User: What chemical problem does this site on a thioredoxin family protein from Edaphocola pose for a binder?

Reply: It mixes aromatic rings with charged side chains and loops with exposed backbone. A binder must cover the rings while supplying partners for polar groups it takes away from water. All structures and binding changes here are computed, not measured.

User: The target is: MSTFISGLISLLLLMAPPDKQHLSRFTEQASKEHKYIAVYFSGSDWCSHCHYFNNHVLQKDSIQQLINTYYVYYNADFPQRKKLPPEDKQLNDAWAEVLNPDGVFPMLVICDEQLQVKSRITRAHAIEAVTDTLKKYSNW

The starting design, an 80-residue minibinder, is: QEIVSEEQKKRNVEIIKRIRKKLENGELLDEDDNRDGGKAIRLIVENKQEEGIEELRKLLKFLPKDGALRSRVEAYLRRL

How do they meet?

Reply: The binder's helix 2 lies against target Trp46, His49 and Asp102 to Phe105. Its helix 4 faces target Phe78, Asp93 and Glu97, while its loops meet the stretch around target Gln80. Each candidate is compared with the template, the best design so far.

User: In what direction, if any, would Asn34 to Ser with Ser71 to Ala move binding?

Reply: Sharply downward, by prediction. Binder Asn34 rests against target Trp46 and Phe105; the shorter serine leaves both rings and hydrogen-bonds to the target's Gly103 backbone. Ala71 touches target Asp93 but lacks the hydroxyl that bonded to it. Either loss could matter.

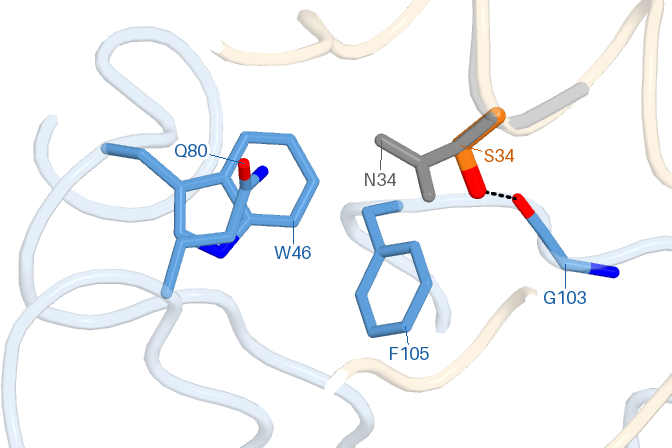
Asn34 to Ser near target Trp46, Gly103 and Phe105, with the old side chain gray, the new one orange and target residues blue. These views use one predicted model apiece and draw its polar contacts as dashes; some don't hold up in repeat predictions, and the text doesn't count them.

User: Does Glu31 to Ser with Arg42 to Met help or hurt?

Reply: It is predicted to hurt badly, and no reliable bound arrangement emerges. In the template, Glu31 lies along target Trp46, Cys47 and His49, hydrogen-bonding to the histidine, while Arg42 forms a salt bridge with target Asp102. Serine probably lacks the reach, and methionine lacks the charge.

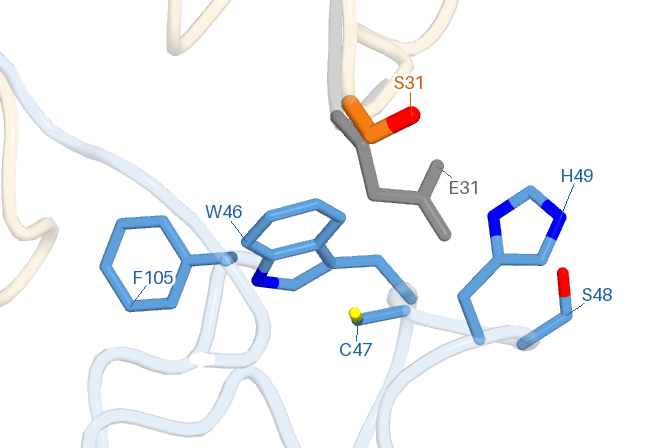
Glu31 to Ser, overlaid on the template's pose, near target Trp46, Cys47 and His49.

User: How does Pro64 to Gly affect the thermodynamic favourability of binding?

Reply: It goes down in the prediction. The binder's proline leans on target Gln80, whereas glycine finds no lasting partner. Nearby binder Asp66 also trades contact with target Pro79 and Leu84 for Lys83, suggesting that the rigid ring helps shape this loop.

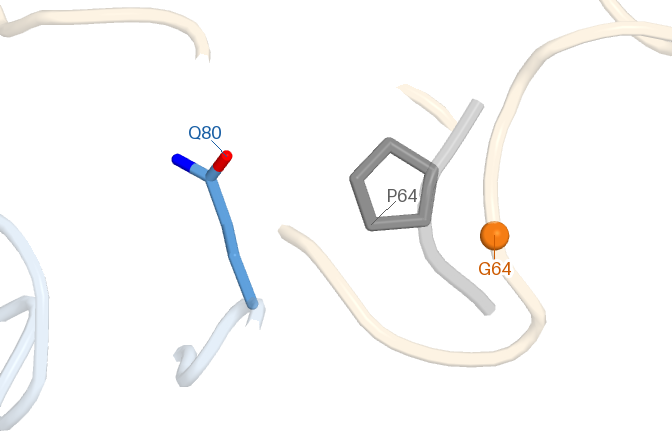
Pro64 to Gly near target Gln80.

User: State how Glu74 to Asp with Ala75 to Ser alters the interaction.

Reply: The predicted interaction is enhanced. Binder Glu74 sits near target Asp93, negative against negative, and the shorter aspartate withdraws from that encounter. Ser75 turns a simple touch on target Glu97 into a hydrogen bond. Both are plausible benefits, though their shares are unknown. This pair enters the template.

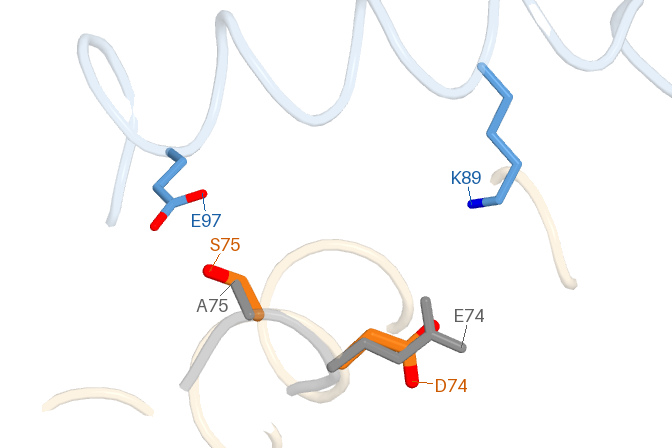
Ala75 to Ser and Glu74 to Asp near target Lys89 and Glu97.

User: Is Pro64 to Leu with Asp66 to Tyr worth it?

Reply: Probably not; binding is predicted to fall steeply. Leu64 loses the proline's contact with target Gln80. Tyr66 reaches that glutamine but gives up the aspartate's contacts with target Pro79 and Leu84, including a hydrogen bond to the Leu84 backbone. The larger residues may not suit this loop.

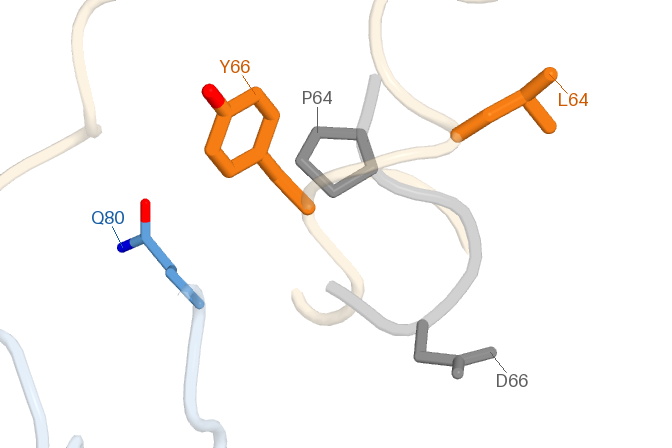
Asp66 to Tyr and Pro64 to Leu near target Gln80, with the old binder overlaid on the new pose.

User: I'm deciding whether to order Asp30 to Ala with Gly67 to Gln. Does it bind better or worse than the template?

Reply: Far worse, the model predicts, with no dependable placement on the target. Binder Asp30 only grazes target Trp46, but Gly67 makes a backbone-to-backbone hydrogen bond with target Pro79. So close an approach may leave no room for a side chain, although the Asp30 mutation could contribute too.

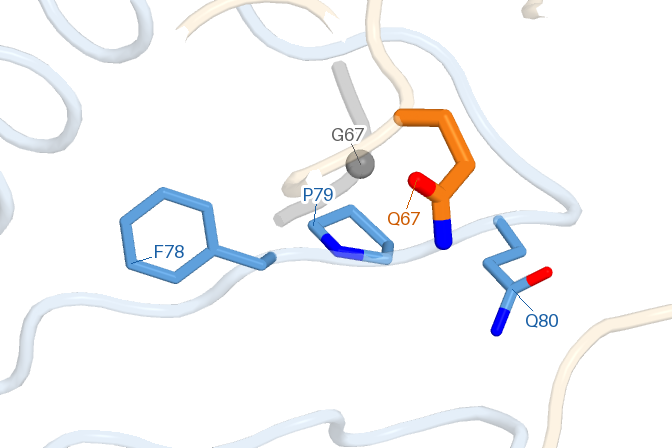
Gly67 to Gln near target Phe78, Pro79 and Gln80.

User: Which way would Glu31 to Gln with Ser71 to Lys move binding?

Reply: Far downward in the model, which cannot settle on a complex. Gln31 removes the charge from a side chain that hydrogen-bonds to target Ser48 and His49. Lysine might seem a match for target Asp93, but it could be too long for the spot where binder Ser71 bonds to that acid and touches target Phe78.

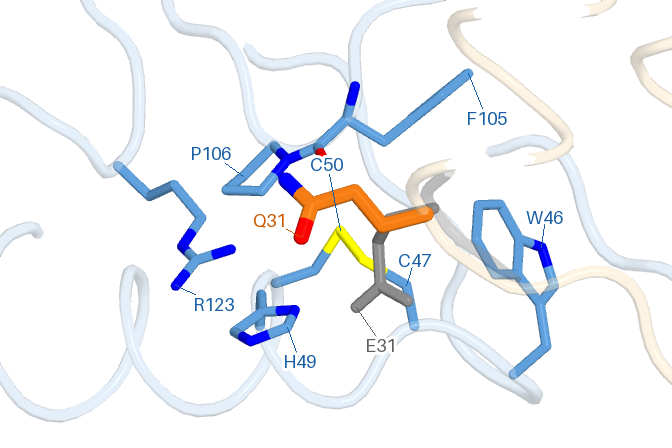
Glu31 to Gln, overlaid on the template's pose, near target Trp46, Cys47 and His49.

User: Does Asp30 to Glu with Arg42 to Lys help or hurt?

Reply: It hurts the predicted binding greatly, despite preserving both charges. Glu30 skims target Trp46 as aspartate does, but Lys42 fails to keep the salt bridge to target Asp102. Backbone bonds to target Gly103 and Pro79 also vanish. Arginine's reach and broad hydrogen-bonding head may matter beyond its charge.

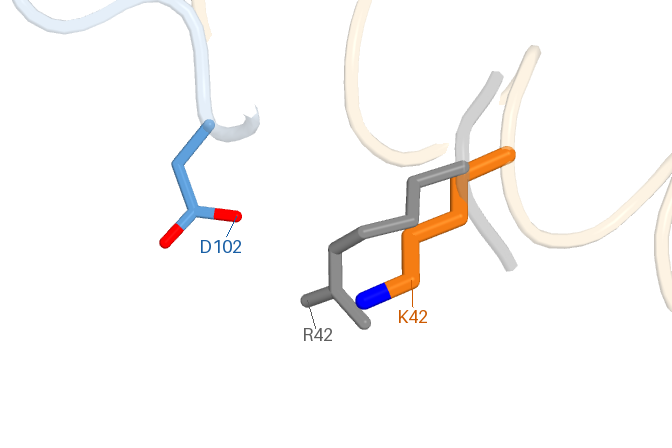
Arg42 to Lys near target Asp102.

User: What do Pro64 to Phe and Ser75 to Glu together do to the favourability of binding?

Reply: The computed favourability plunges, and the binder's position becomes uncertain. The mutations remove the proline that meets target Gln80 and the hydroxyl that bonds to target Glu97. An acid at binder position 75 would presumably repel that glutamate.

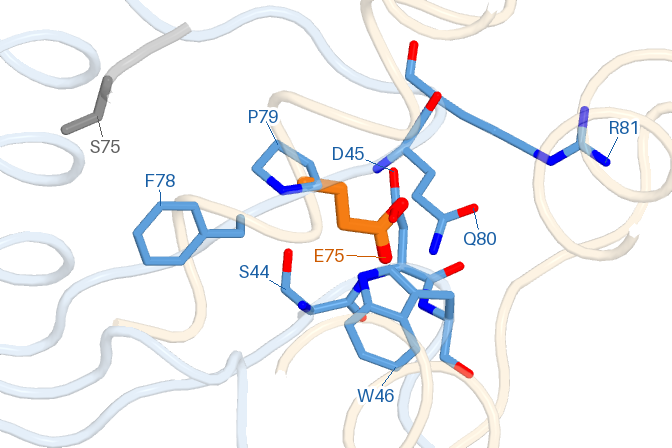
Ser75 to Glu, overlaid on the template's pose, with target Trp46, Phe78 and Gln80 among the residues drawn.

User: State how Asn34 to Gln with Asp66 to Ser alters the interaction.

Reply: It is enhanced, according to the prediction. In the current template, Asn34 touches only target Trp46; the longer glutamine reaches Phe105 too. Ser66 keeps the contacts with target Pro79 and Leu84, including the hydrogen bond, without carrying a charge. Better ring coverage or easier shedding of water could explain the gain. Both mutations are carried forward.

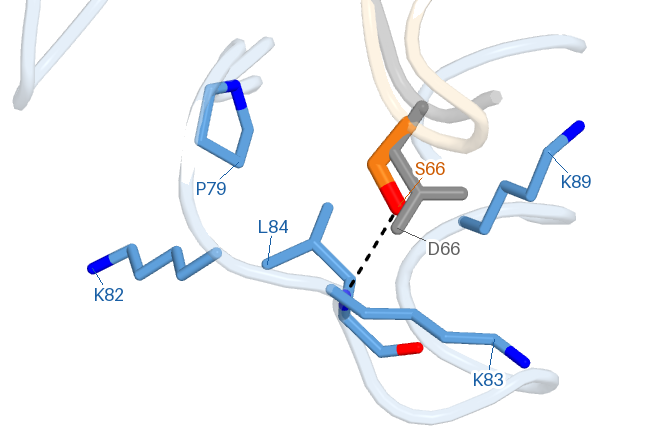
Asp66 to Ser near target Pro79, Leu84 and Lys89.

User: I'm thinking about Gly67 to Ser with Ser71 to Phe. Worth it?

Reply: Probably not, as a large drop in binding is expected. Ser67 loses the backbone bond to target Pro79. Phe71 lies against target Asp93 and Glu97, offering a greasy ring where serine offers a hydrogen bond. Binder Pro64 and Ser66 also lose contacts, as though added bulk displaces the loop.

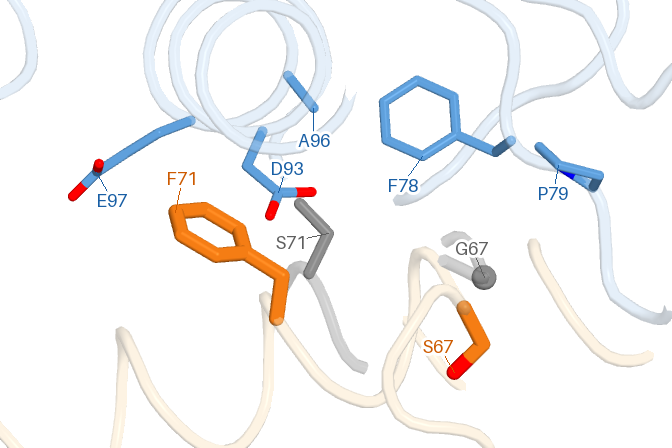
Ser71 to Phe and Gly67 to Ser near target Pro79, Asp93 and Glu97.

User: If I order Leu28 to Gly with Ser75 to Asn, should I expect better or worse binding?

Reply: Much worse, by prediction. Binder Leu28 covers target Gln80 and Arg81, while glycine merely brushes Gln80. Asn75 still touches target Glu97 but moves its hydrogen bond to the target's Asp93 backbone. Lost coverage is a plausible cause, though the mutations are not separated.

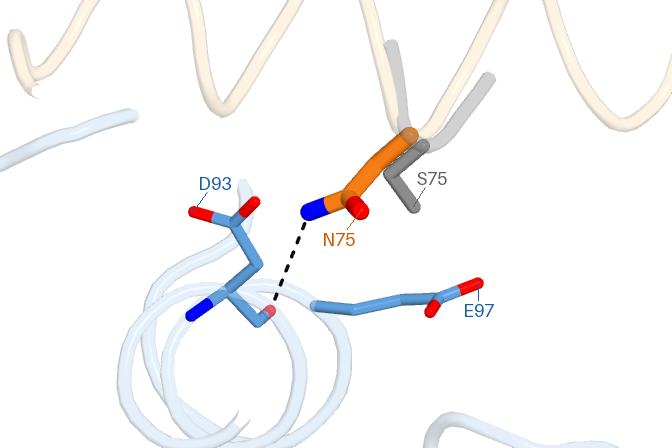
Ser75 to Asn near target Asp93 and Glu97.

User: In what direction, if any, would Ala68 to Phe move binding?

Reply: Upward, the model predicts. The binder's alanine touches target Phe78 and Phe105. Phenylalanine keeps both and extends to target Ala96, Asp102 and Gly103, apparently filling spare room beside the aromatic rings. This mutation comes alone, so the gain belongs to it, and it joins the template.

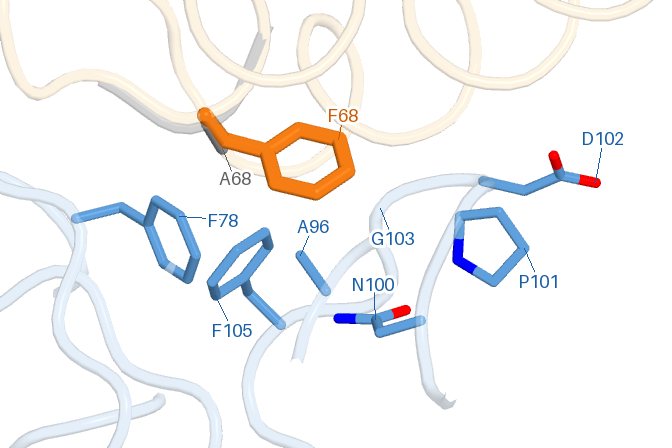
Ala68 to Phe near target Phe78, Ala96, Gly103 and Phe105.

User: Does Ser75 to Thr help or hurt?

Reply: Neither; predicted binding is about the same. Threonine touches target Glu97 without the serine's hydrogen bond, which suggests that bond is dispensable here. The template keeps serine.

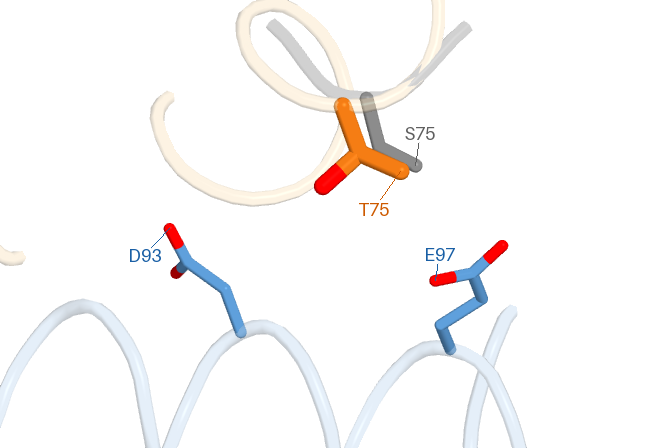
Ser75 to Thr near target Asp93 and Glu97.

User: How is the favourability of binding affected by Gly38 to His with Pro64 to Glu?

Reply: It falls a long way in the prediction, leaving no trustworthy bound structure. Binder Gly38 just skirts target Pro101 and Asp102, where a histidine ring may crowd the loop. Glu64 also removes the proline beside target Gln80, so crowding need not be the cause.

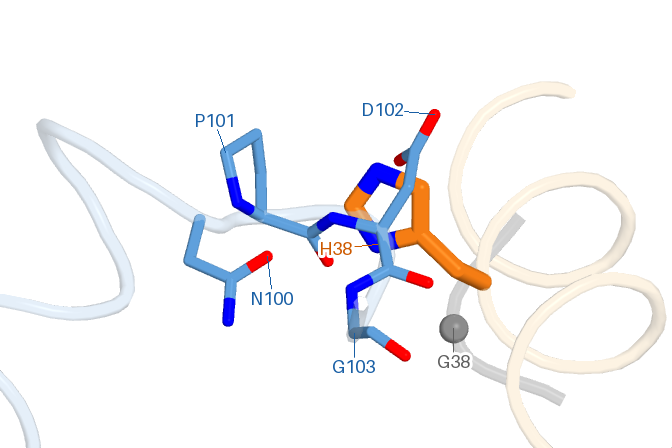
Gly38 to His, overlaid on the template's pose, near target Pro101, Asp102 and Gly103.

User: State how Leu28 to Val with Arg35 to Lys alters the interaction.

Reply: The modelled interaction is essentially unaltered, so the template stands. Val28 lets go of target Gln80 but stays against Arg81. Binder residue 35 bonds to target Gly103 through its backbone, which lysine does as readily as arginine.

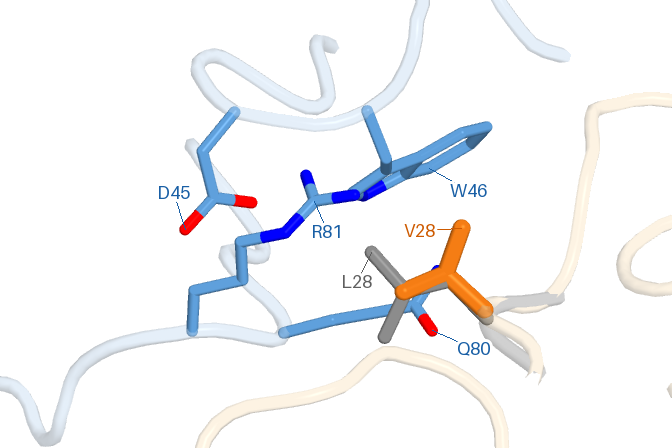
Leu28 to Val near target Trp46, Gln80 and Arg81.

User: Would Glu31 to Leu with Arg78 to His be worthwhile?

Reply: Not for binding; little change is expected, and neither is kept. Leu31 gives up the hydrogen bonds to target His49 but lies against target Trp46, His49 and Phe105, so nonpolar contact may compensate. Binder Arg78 has only a faint contact with target Glu97, and histidine has no persistent one.

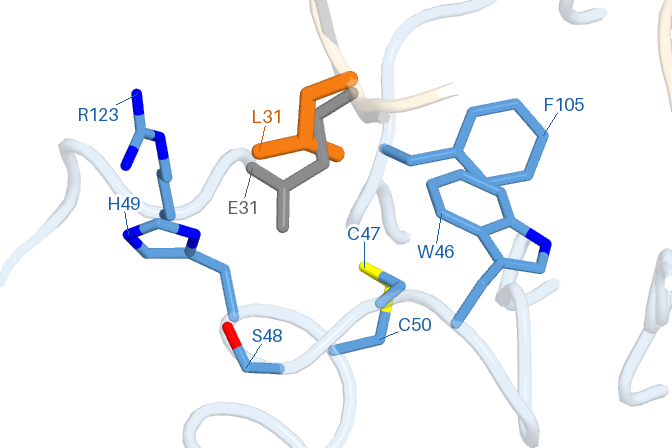
Glu31 to Leu near target Trp46, His49 and Phe105.

User: Suppose I order Leu28 to Val with Arg35 to Ala. Is it better or worse than the template?

Reply: Neither, as predicted binding stays about level. Val28 again leaves target Gln80, here touching Trp46 and Arg81. Even Ala35 keeps the backbone bond to target Gly103, so the arginine side chain appears to add little.

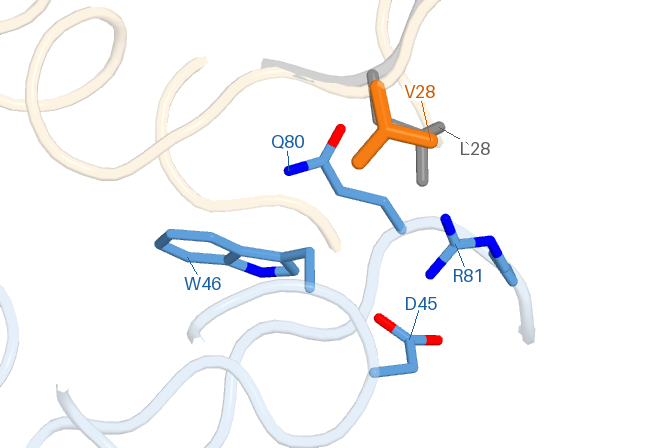
Leu28 to Val with target Asp45, Trp46, Gln80 and Arg81.

User: Which design is best overall?

Reply: The template carrying Asn34 to Gln, Asp66 to Ser, Ala68 to Phe, Glu74 to Asp and Ala75 to Ser. It is predicted to bind far better than the start, with a confidently modelled interface in which binder Asp74 forms a salt bridge with target Lys89.

Its sequence is: QEIVSEEQKKRNVEIIKRIRKKLENGELLDEDDQRDGGKAIRLIVENKQEEGIEELRKLLKFLPKSGFLRSRVDSYLRRL

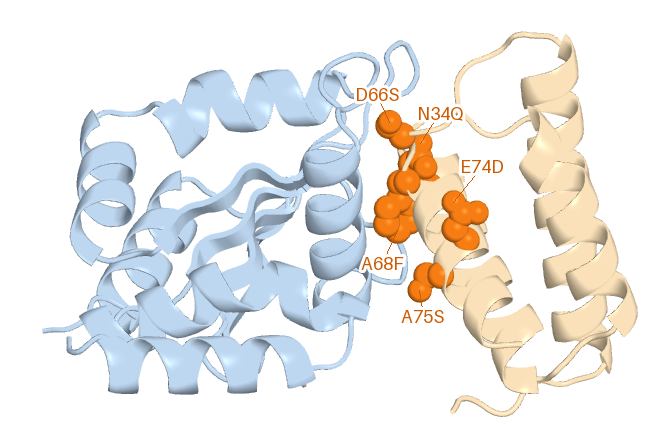
The final complex, with the target pale blue, the binder pale orange and side chains that differ from the start as orange spheres.

User: What does this target want from a binder?

Reply: The predictions favor covering its aromatic residues, with binder Phe68 against target Phe78 and Phe105, and binder Gln34 across target Trp46 and Phe105. Beside target His49, binder position 31 accepts glutamate or leucine.

Along the target loop from Pro79 to Leu84, they favor binder Pro64, a small hydrogen-bonding residue at 66, Gly67, and leucine or valine at 28. Facing the target's acids, they favor binder Arg42 for Asp102, Ser71 for Asp93, serine or threonine at 75 for Glu97, and the shorter aspartate at 74. Binder position 35 seems to contribute mainly its backbone.

They argue against replacing binder Pro64 or Arg42, stripping the side chain from 28, adding bulk at 38, 67 or 71, or putting an acid opposite target Glu97. Apart from Pro64, those cautions rest entirely on paired mutations, so blame for any single position remains an inference.